User: What surface does this minibinder cover on its target, a RecJ OB domain-containing protein from Saganbacteria?

Target: MIKIKPVFAGFEKPGEVASEVNGVYMVNGKGTDLGCILLLQEEILRPSLLEFEIKGEIVKKAPWSRLRIEVFDLDSPDKPATSFENDYLTVELSADEFKHLSLPVLGIVKRPSKIQFMVVGPARSHLEIKNVCLR

Starting binder: SEEERKREEVRELIDRAEEKLDEADREGSKELFEEEMGLFSKAMDVLGQYDMEAHDEAIDFILDEFEDEDADAVDVFRKAIEIVRKAL

Modelled complex:
């Protein structure tokens, strides 16, 4: 199974909201729809899984604010081909250790171009994300 | 100036957000409220590029208000919009 790693592309938010240090993508700060953008620089067709490790917490938030992970398709860049935002993603976060997640994308994303990790809505967040790949 | 252009953009986005908030309130429409949140979010992105203190004040207000489980989202965002306007 071919394994494709994205690259960090930042996020158009002020301050130190999103950064990369030694292969770890950081989202630290307060605002609305905070996150980070990862771009794919190699083609992969019809991947099976989006995998990553995540650590952190959403310290304060509006009632609807939550972790959302979006995967975009090259053929339709203006909206995600799929989103993952159920409460279990947020509840499984740990401030002290990275948790490994494996999200199914088979049959949903054909030509992935971008992965976006974000906290939807107003929040104060501290997230660390690493080892992001599609396979 | 670049900052003045950004301030004008925030003003436009906040005006549109307030119009949508008022429409959402009148119609009881979740869809219109979500559109308002999108406009507000864009305004906050631009505001934070040149006035992080005002950005933080509005966000802190919103987060503090939602510690109350009975908080009315329309009222909270109407007040948050006014916080942003005072910084313009």
């Amino acid at each position: 199974m071919i394994k494709i790693k994205p690259v960090f592309a930042g996020f158009e938010k002020p301050g130190e909201v999103a950064s990369e240090v030694n292969g770890v993508y950081m989202v630290n700060g307060k605002g609305t729809d905070l996150g980070c953008i990862l771009l794919l620089q190699e083609e992969i067709l019809r991947p099976s899984l989006l995998e990553f490790e995540i650590k952190g917490e959403i310290v304060k938030k509006a009632p609807w604010s939550r972790l959302r992970i979006e995967v975009f398709d090259l053929d339709s860049p203006d909206k995600p081909a799929t989103s993952f935002e159920n409460d279990y993603l947020t509840v499984e976060l740990s401030a002290d250790e990275f948790k490994h997640l494996s999200l199914p994308v088979l049959g949903i994303v054909k030509r992935p171009s971008k992965i976006q990790f974000m906290v939807v809505g107003p929040a104060r967040s501290h997230l660390e994300i690493k080892n992001v790949c599609l396979r | 100036s670049e900052e003045e252009r950004k301030r004008e953009e925030v003003r436009e986005l906040i005006d549109r957000a307030e119009e949508k908030l008022d429409e959402a309130d009148r119609e009881g429409s979740k869809e219109l409220f979500e559109e308002e949140m999108g406009l507000f979010s864009k305004a906050m992105d631009v505001l934070g590029q040149y006035d992080m203190e005002a950005h933080d004040e509005a966000i802190d207000f919103i987060l503090d208000e939602f510690e109350d489980e009975d908080a009315d989202a329309v009222d909270v965002f109407r007040k948050a919009i006014e916080i942003v306007r005072k910084a313009l």

Reply: It covers a patch of strands and loops, mainly using its second and third helices. Acidic binder residues pair with target Lys13, Lys30 and Lys60, while nonpolar ones rest against target Pro14, Trp64 and Pro122. All structures and binding outcomes here are computed, not measured. Each round mutates the best binder so far, the parent sequence.

User: Does Asp60Gln with Glu67Asp sacrifice binding strength?

Reply: Yes, predicted strength falls sharply. The original acids form salt bridges with target Lys30 and Lys60, respectively, and the variant has no reliable placement. Removing one charge and shortening the other's reach could both contribute.

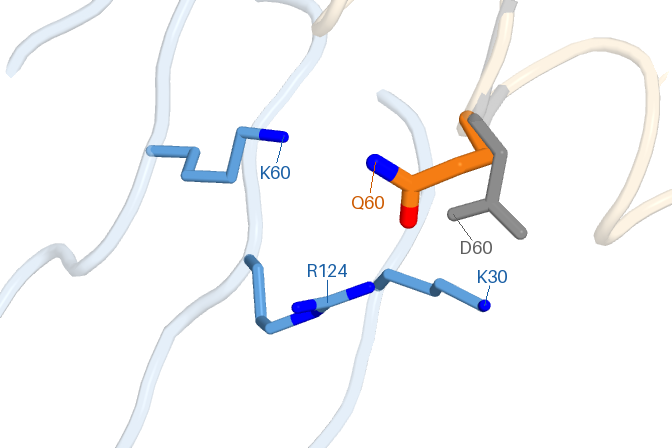
Asp60Gln overlaid on the parent's pose, with the old side chain gray, the new one orange, and target Lys30, Lys60 and Arg124 blue. Throughout, dashed lines are the polar contacts of just the one model drawn; only those that persist from model to model count as bonds in the text.

User: How would Asp45Glu change the interaction with the target?

Reply: It likely wouldn't change predicted binding, so the parent sequence stays. This second-helix position still touches target Lys13 but loses the salt bridge, suggesting that this charge pair is dispensable.

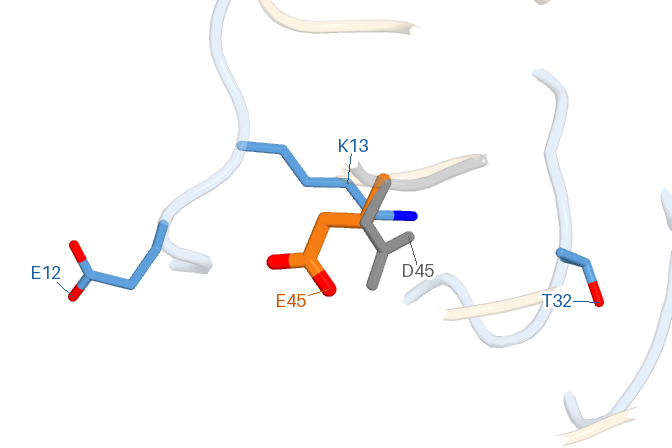
Asp45Glu beside target Glu12, Lys13 and Thr32.

User: Rank Gln49Met with Leu63Tyr against the parent sequence: which binds more strongly?

Reply: The parent sequence, by a wide predicted margin. Binder Gln49 only grazes target Pro14, whereas Leu63, on the binder's third helix, nestles among target Lys60, Lys61, Pro122 and Ala123. The variant cannot be placed confidently. Tyrosine may be too bulky, though the mutations' effects aren't separated.

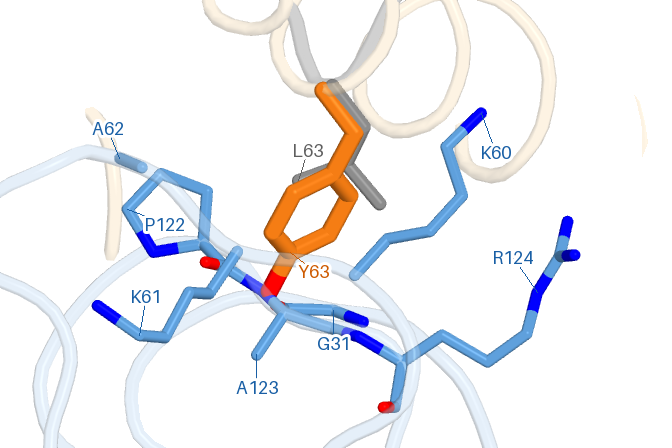
Leu63Tyr overlaid on the parent's pose, near target Lys60, Lys61, Pro122 and Ala123.

User: Does the Asp56Trp variant show enhanced affinity over the parent sequence?

Reply: No, predicted affinity is greatly diminished. The third-helix aspartate lies against target Lys30, and with tryptophan no dependable complex emerges. The large double ring may be hard to accommodate there.

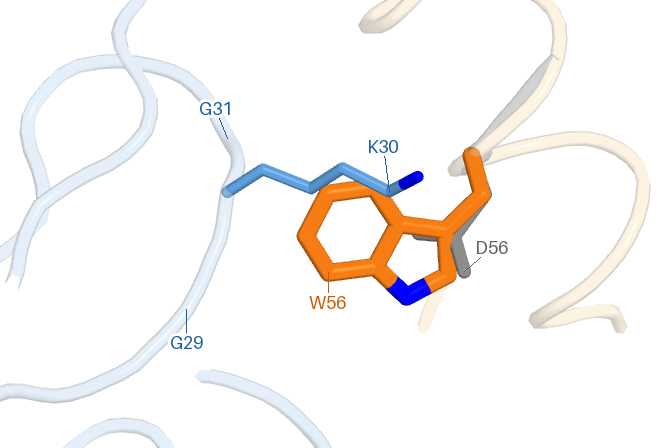
Asp56Trp superimposed on the parent's pose, beside target Gly29, Lys30 and Gly31.

User: Does Leu63Val cost binding strength?

Reply: Yes, a great deal in the prediction. Valine still meets target Lys60, Lys61 and Pro122 but misses Ala123. Binder Met44 and Glu67 also lose their packing against target Thr32 and Lys60. A shorter, beta-branched side chain probably fills this site poorly.

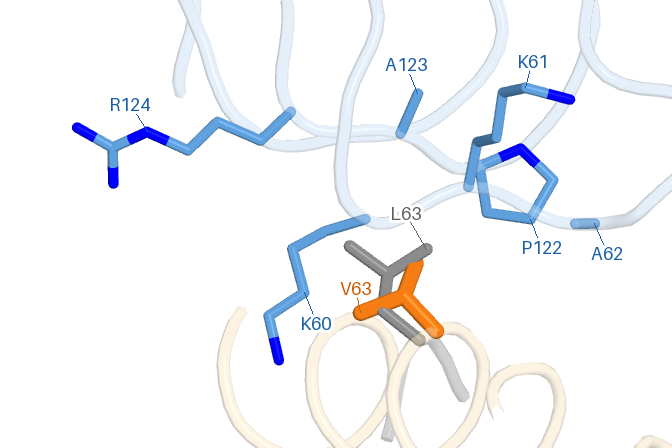
Leu63Val among target Lys60, Lys61, Pro122 and Ala123.

User: How would His55Phe with Ala73Pro change the interaction?

Reply: They are predicted to strengthen it, and both join the parent sequence. The old residues hardly reach the target. Now Phe55, on the binder's third helix, rests on target Pro14 and Gly31, and Pro73, on its fourth, meets target Trp64. Target Lys30 packs against binder Leu63 instead of Asp56 and Asp60, while binder Met44 eases off target Thr32. Better nonpolar coverage may explain the gain, but neither mutation can be credited alone.

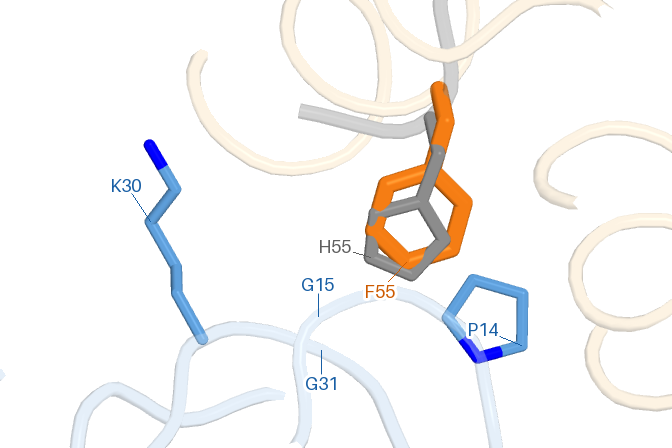
His55Phe beside target Pro14, Gly15, Lys30 and Gly31.

User: Which binds more strongly, Leu63Phe or the parent sequence?

Reply: The parent sequence is predicted to bind far more strongly. Its leucine touches target Lys30, Lys60, Lys61, Pro122 and Ala123, while the variant's placement is uncertain. Phenylalanine is also hydrophobic, so shape appears to matter here.

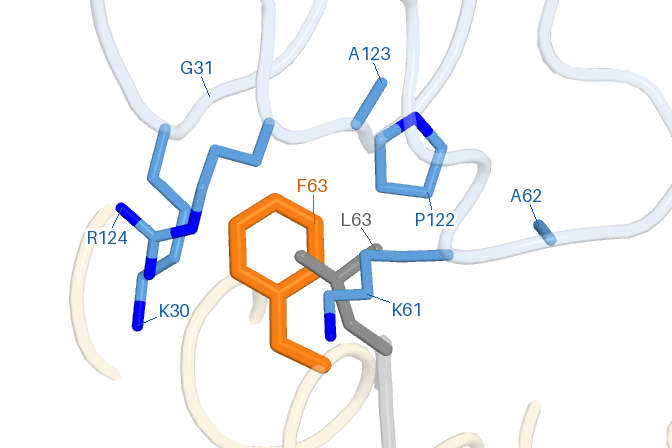
Leu63Phe among target Lys30, Lys61, Pro122 and Ala123.

User: Does Leu63Ala enhance affinity?

Reply: No, computed affinity drops steeply, and no convincing bound arrangement appears. A lone methyl group probably leaves empty the space that leucine fills between the target's lysines, Pro122 and Ala123.

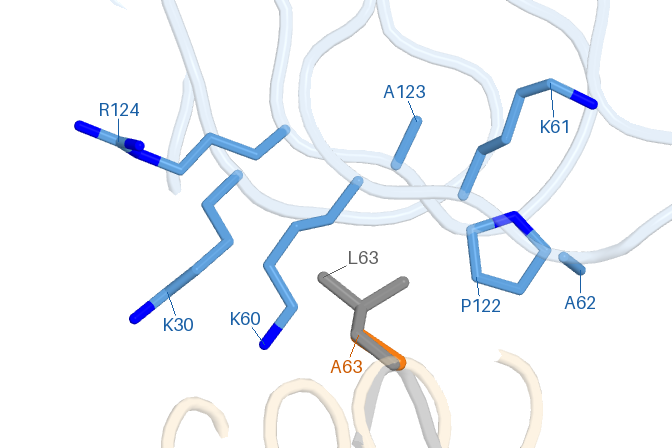
Leu63Ala overlaid on the parent's pose, near target Lys60, Lys61, Pro122 and Ala123.

User: Does Ile59His sacrifice binding strength?

Reply: Yes, the predicted loss is large. The third-helix isoleucine covers target Lys30 and Gly31, and the variant finds no clear docking position. A flat, polar ring may be a poor cover for this stretch of strand.

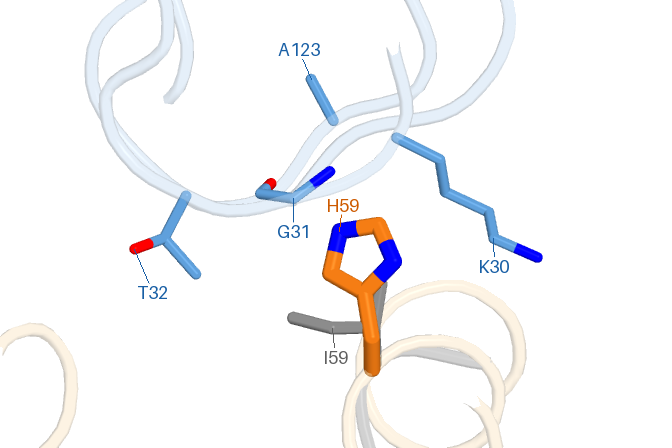
Ile59His superimposed on the parent's pose, beside target Lys30, Gly31 and Thr32.

User: What would Asp60Pro with Asp64Glu do to the interaction?

Reply: They are expected to weaken it severely. The aspartates pair with target Lys30 and Lys60, but the variant's contacts can't be assigned. Proline removes a charge and may kink the third helix, though the longer glutamate could also contribute.

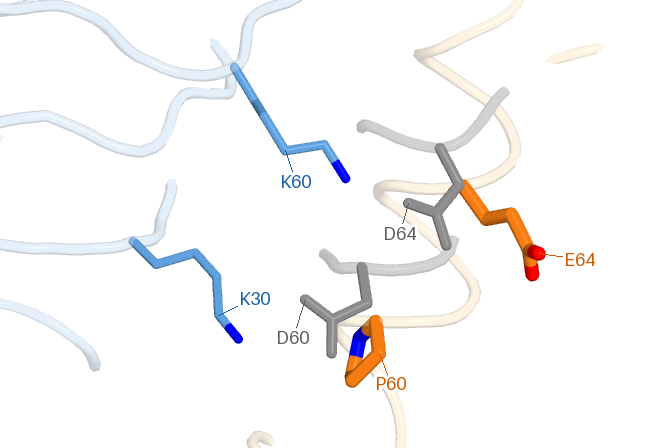
Asp60Pro and Asp64Glu overlaid on the parent's pose, with target Lys30 and Lys60.

User: How does Gly48Val with Glu67Phe rank against the parent sequence?

Reply: The parent sequence has much stronger predicted binding. Binder Gly48 just brushes target Pro14, and binder Glu67 pairs with target Lys60. The variant lacks a trustworthy fit, perhaps because valine crowds the interface, phenylalanine removes the charge pair, or both.

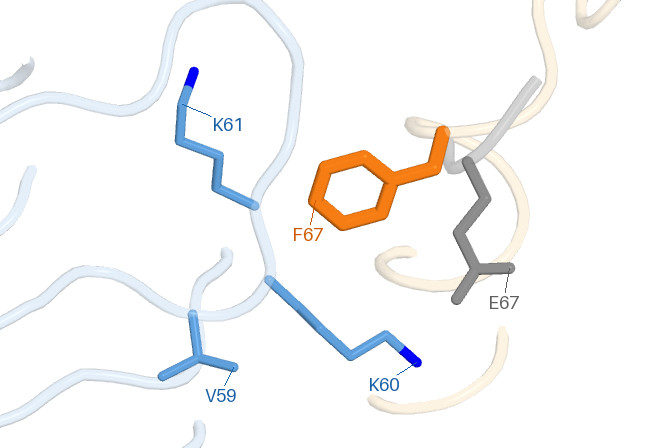
Glu67Phe set onto the parent's pose, beside target Val59, Lys60 and Lys61.

User: Does Glu67Lys with Phe77Glu show enhanced affinity?

Reply: No, modelled affinity is much diminished, with no reliable complex. Lysine replaces an acidic partner of target Lys60 with a like charge, while glutamate replaces a fourth-helix ring lying against target Trp64. Either mismatch could be responsible.

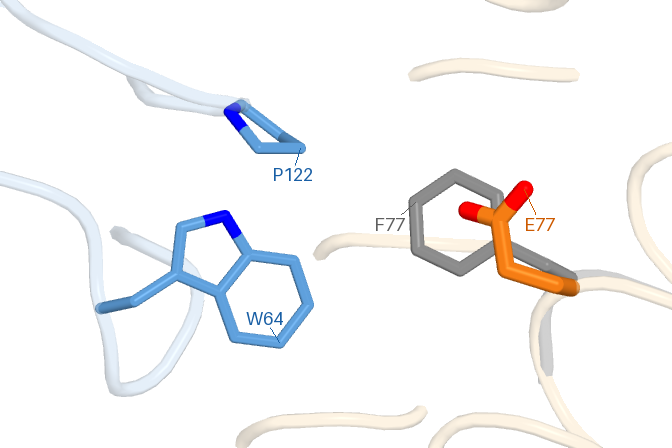
Phe77Glu overlaid on the parent's pose, near target Trp64 and Pro122.

User: Does Asp60Glu give up binding strength?

Reply: Yes, predicted strength declines. Glutamate keeps the salt bridge to target Lys30 and adds packing against it, so the contacts don't explain the loss.

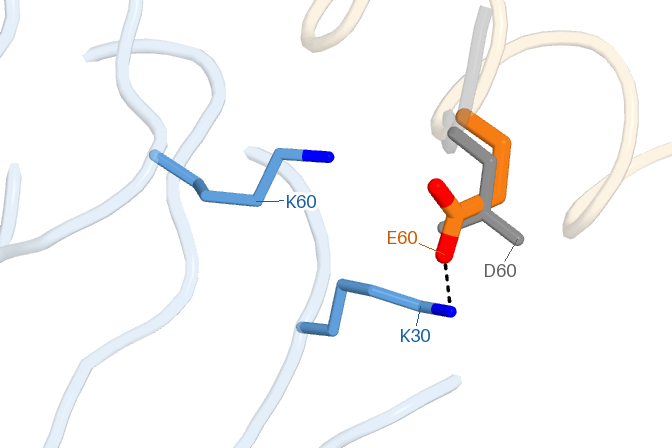
Asp60Glu with target Lys30 and Lys60.

User: How would Phe77Met change the interaction?

Reply: It is predicted to strengthen it, so it enters the parent sequence. Methionine keeps the contact with target Trp64. Binder Met37 now reaches target Pro122, while binder Pro73 leaves the tryptophan. A flexible nonpolar chain may let neighboring residues settle more closely against these target loops.

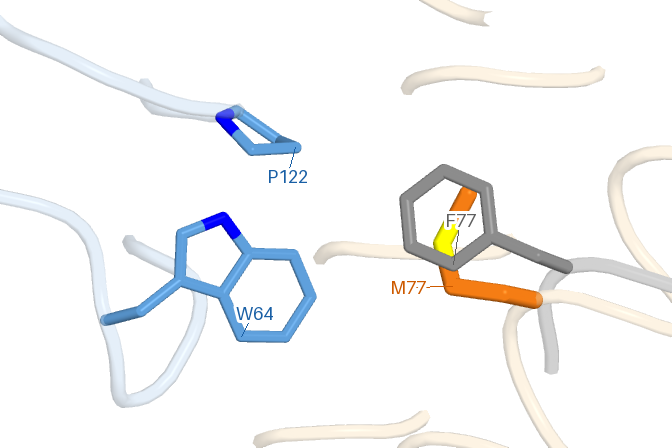
Phe77Met beside target Trp64 and Pro122.

User: Rank Asp56Tyr against the parent sequence: which binds more strongly?

Reply: Neither; they look equivalent in the prediction, and aspartate stays. Tyrosine trades a salt bridge with target Lys30 for packing against target Gly15 and Lys30, which may roughly compensate.

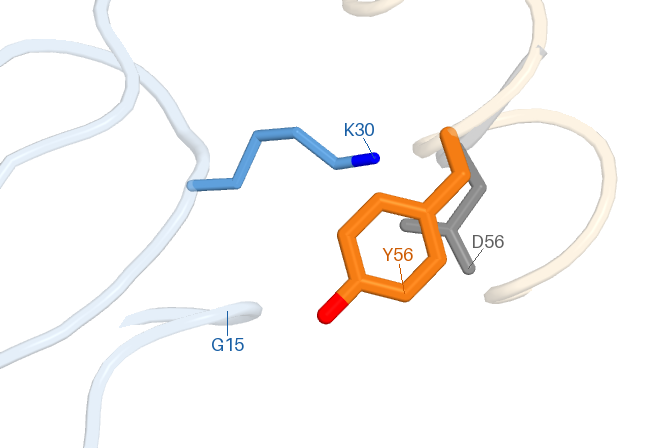
Asp56Tyr beside target Gly15 and Lys30.

User: Does Met44Tyr improve affinity over the parent sequence?

Reply: No, predicted affinity is far lower. The second-helix methionine skims target Pro14 and Thr32, whereas tyrosine presses against target Gly31, Thr32 and Leu34. Binder Ser41 gains a hydrogen bond to target Thr32, but binder Asp45 and Phe55 lose target Lys13 and Pro14, respectively. The ring may win its contacts by displacing the binder from that loop.

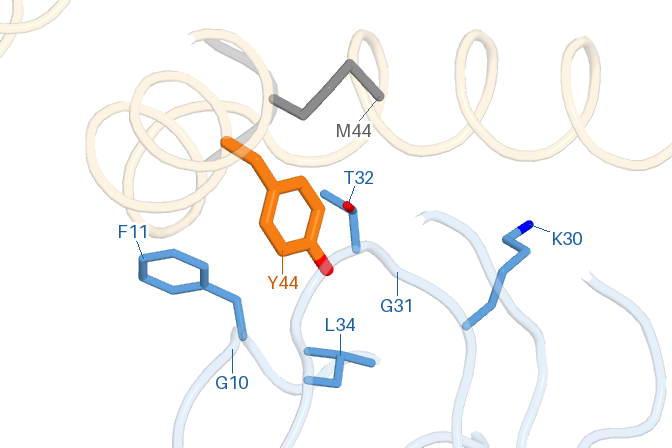
Met44Tyr near target Gly31, Thr32 and Leu34.

User: Does Asp56Trp with Phe66Leu sacrifice binding strength?

Reply: Yes, predicted strength suffers heavily. Tryptophan touches target Gly15 and Lys30 but gives up the salt bridge. Leucine keeps phenylalanine's contacts with target Ala62, Pro63 and Trp64, although binder Pro73 replaces Met77 against that last residue. Asp56Trp alone fares badly in the starting binder, so the loss can't be pinned on Phe66Leu.

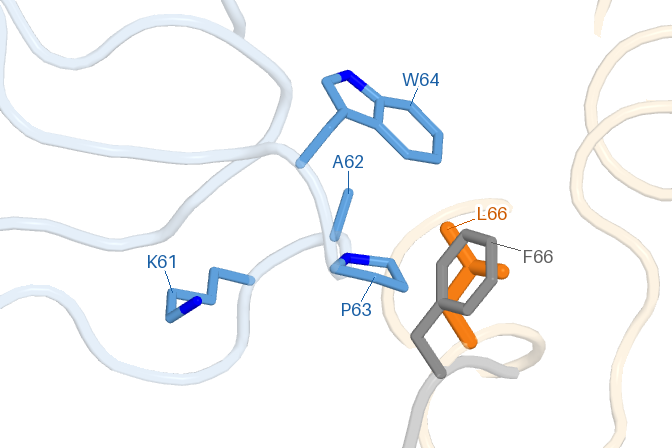
Phe66Leu beside target Ala62, Pro63 and Trp64.

User: How would Phe33Asn with Asp45Tyr change the interaction?

Reply: They are predicted to weaken it greatly. On the second helix, asparagine loses phenylalanine's hold on target Trp64, and tyrosine leaves target Lys13 for Gly10 and Phe11. Binder Leu32 and Met44 pick up target Trp64 and Thr32, but binder Met37 and Phe55 lose target Pro122 and Pro14. The interface seems to shift, and either mutation could cause that.

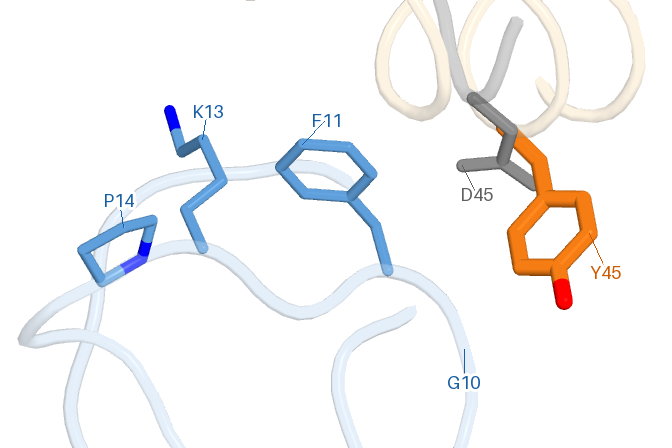
Asp45Tyr near target Gly10, Phe11, Lys13 and Pro14.

User: Which design is best overall, and what does this target want from a binder?

Reply: The best carries His55Phe, Ala73Pro and Phe77Met. It has a confidently modelled interface and is predicted to bind far better than the start.

Final binder: SEEERKREEVRELIDRAEEKLDEADREGSKELFEEEMGLFSKAMDVLGQYDMEAFDEAIDFILDEFEDEDADPVDVMRKAIEIVRKAL

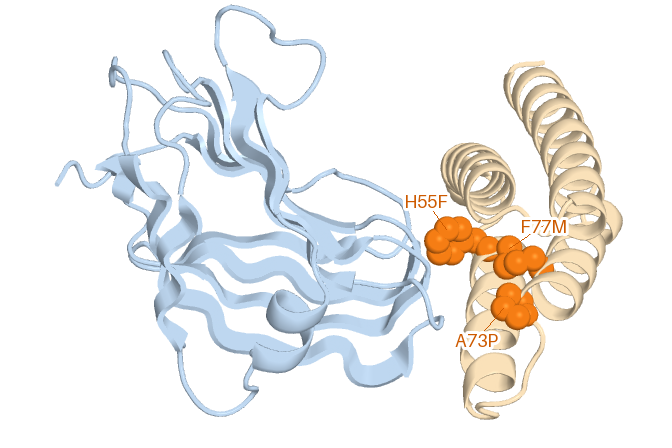
The final complex, with the target pale blue, the binder pale orange, and the His55Phe, Ala73Pro and Phe77Met side chains as orange spheres.

The predictions favor a closely fitted nonpolar face on the binder's third helix. Leucine suits position 63, where both smaller and aromatic replacements fare badly, and isoleucine is preferred to histidine at 59. Binder Phe55 extends this face over target Pro14, though its benefit appears only in combination with Ala73Pro.

Around target Trp64, they favor hydrophobic cover from binder Phe33, Met37, Phe66 and Met77, with methionine outperforming phenylalanine at 77. Facing target Lys30 and Lys60, they favor keeping binder Asp60, Asp64 and Glu67. Aspartate beats glutamate at 60, while the evidence for 64 and 67 comes only from paired mutations.

There is some latitude, since binder position 45 accepts glutamate and 56 accepts tyrosine. The predictions argue against tryptophan at 56 and tyrosine at 44 and, less directly, against proline within the third helix or polar replacements around target Trp64.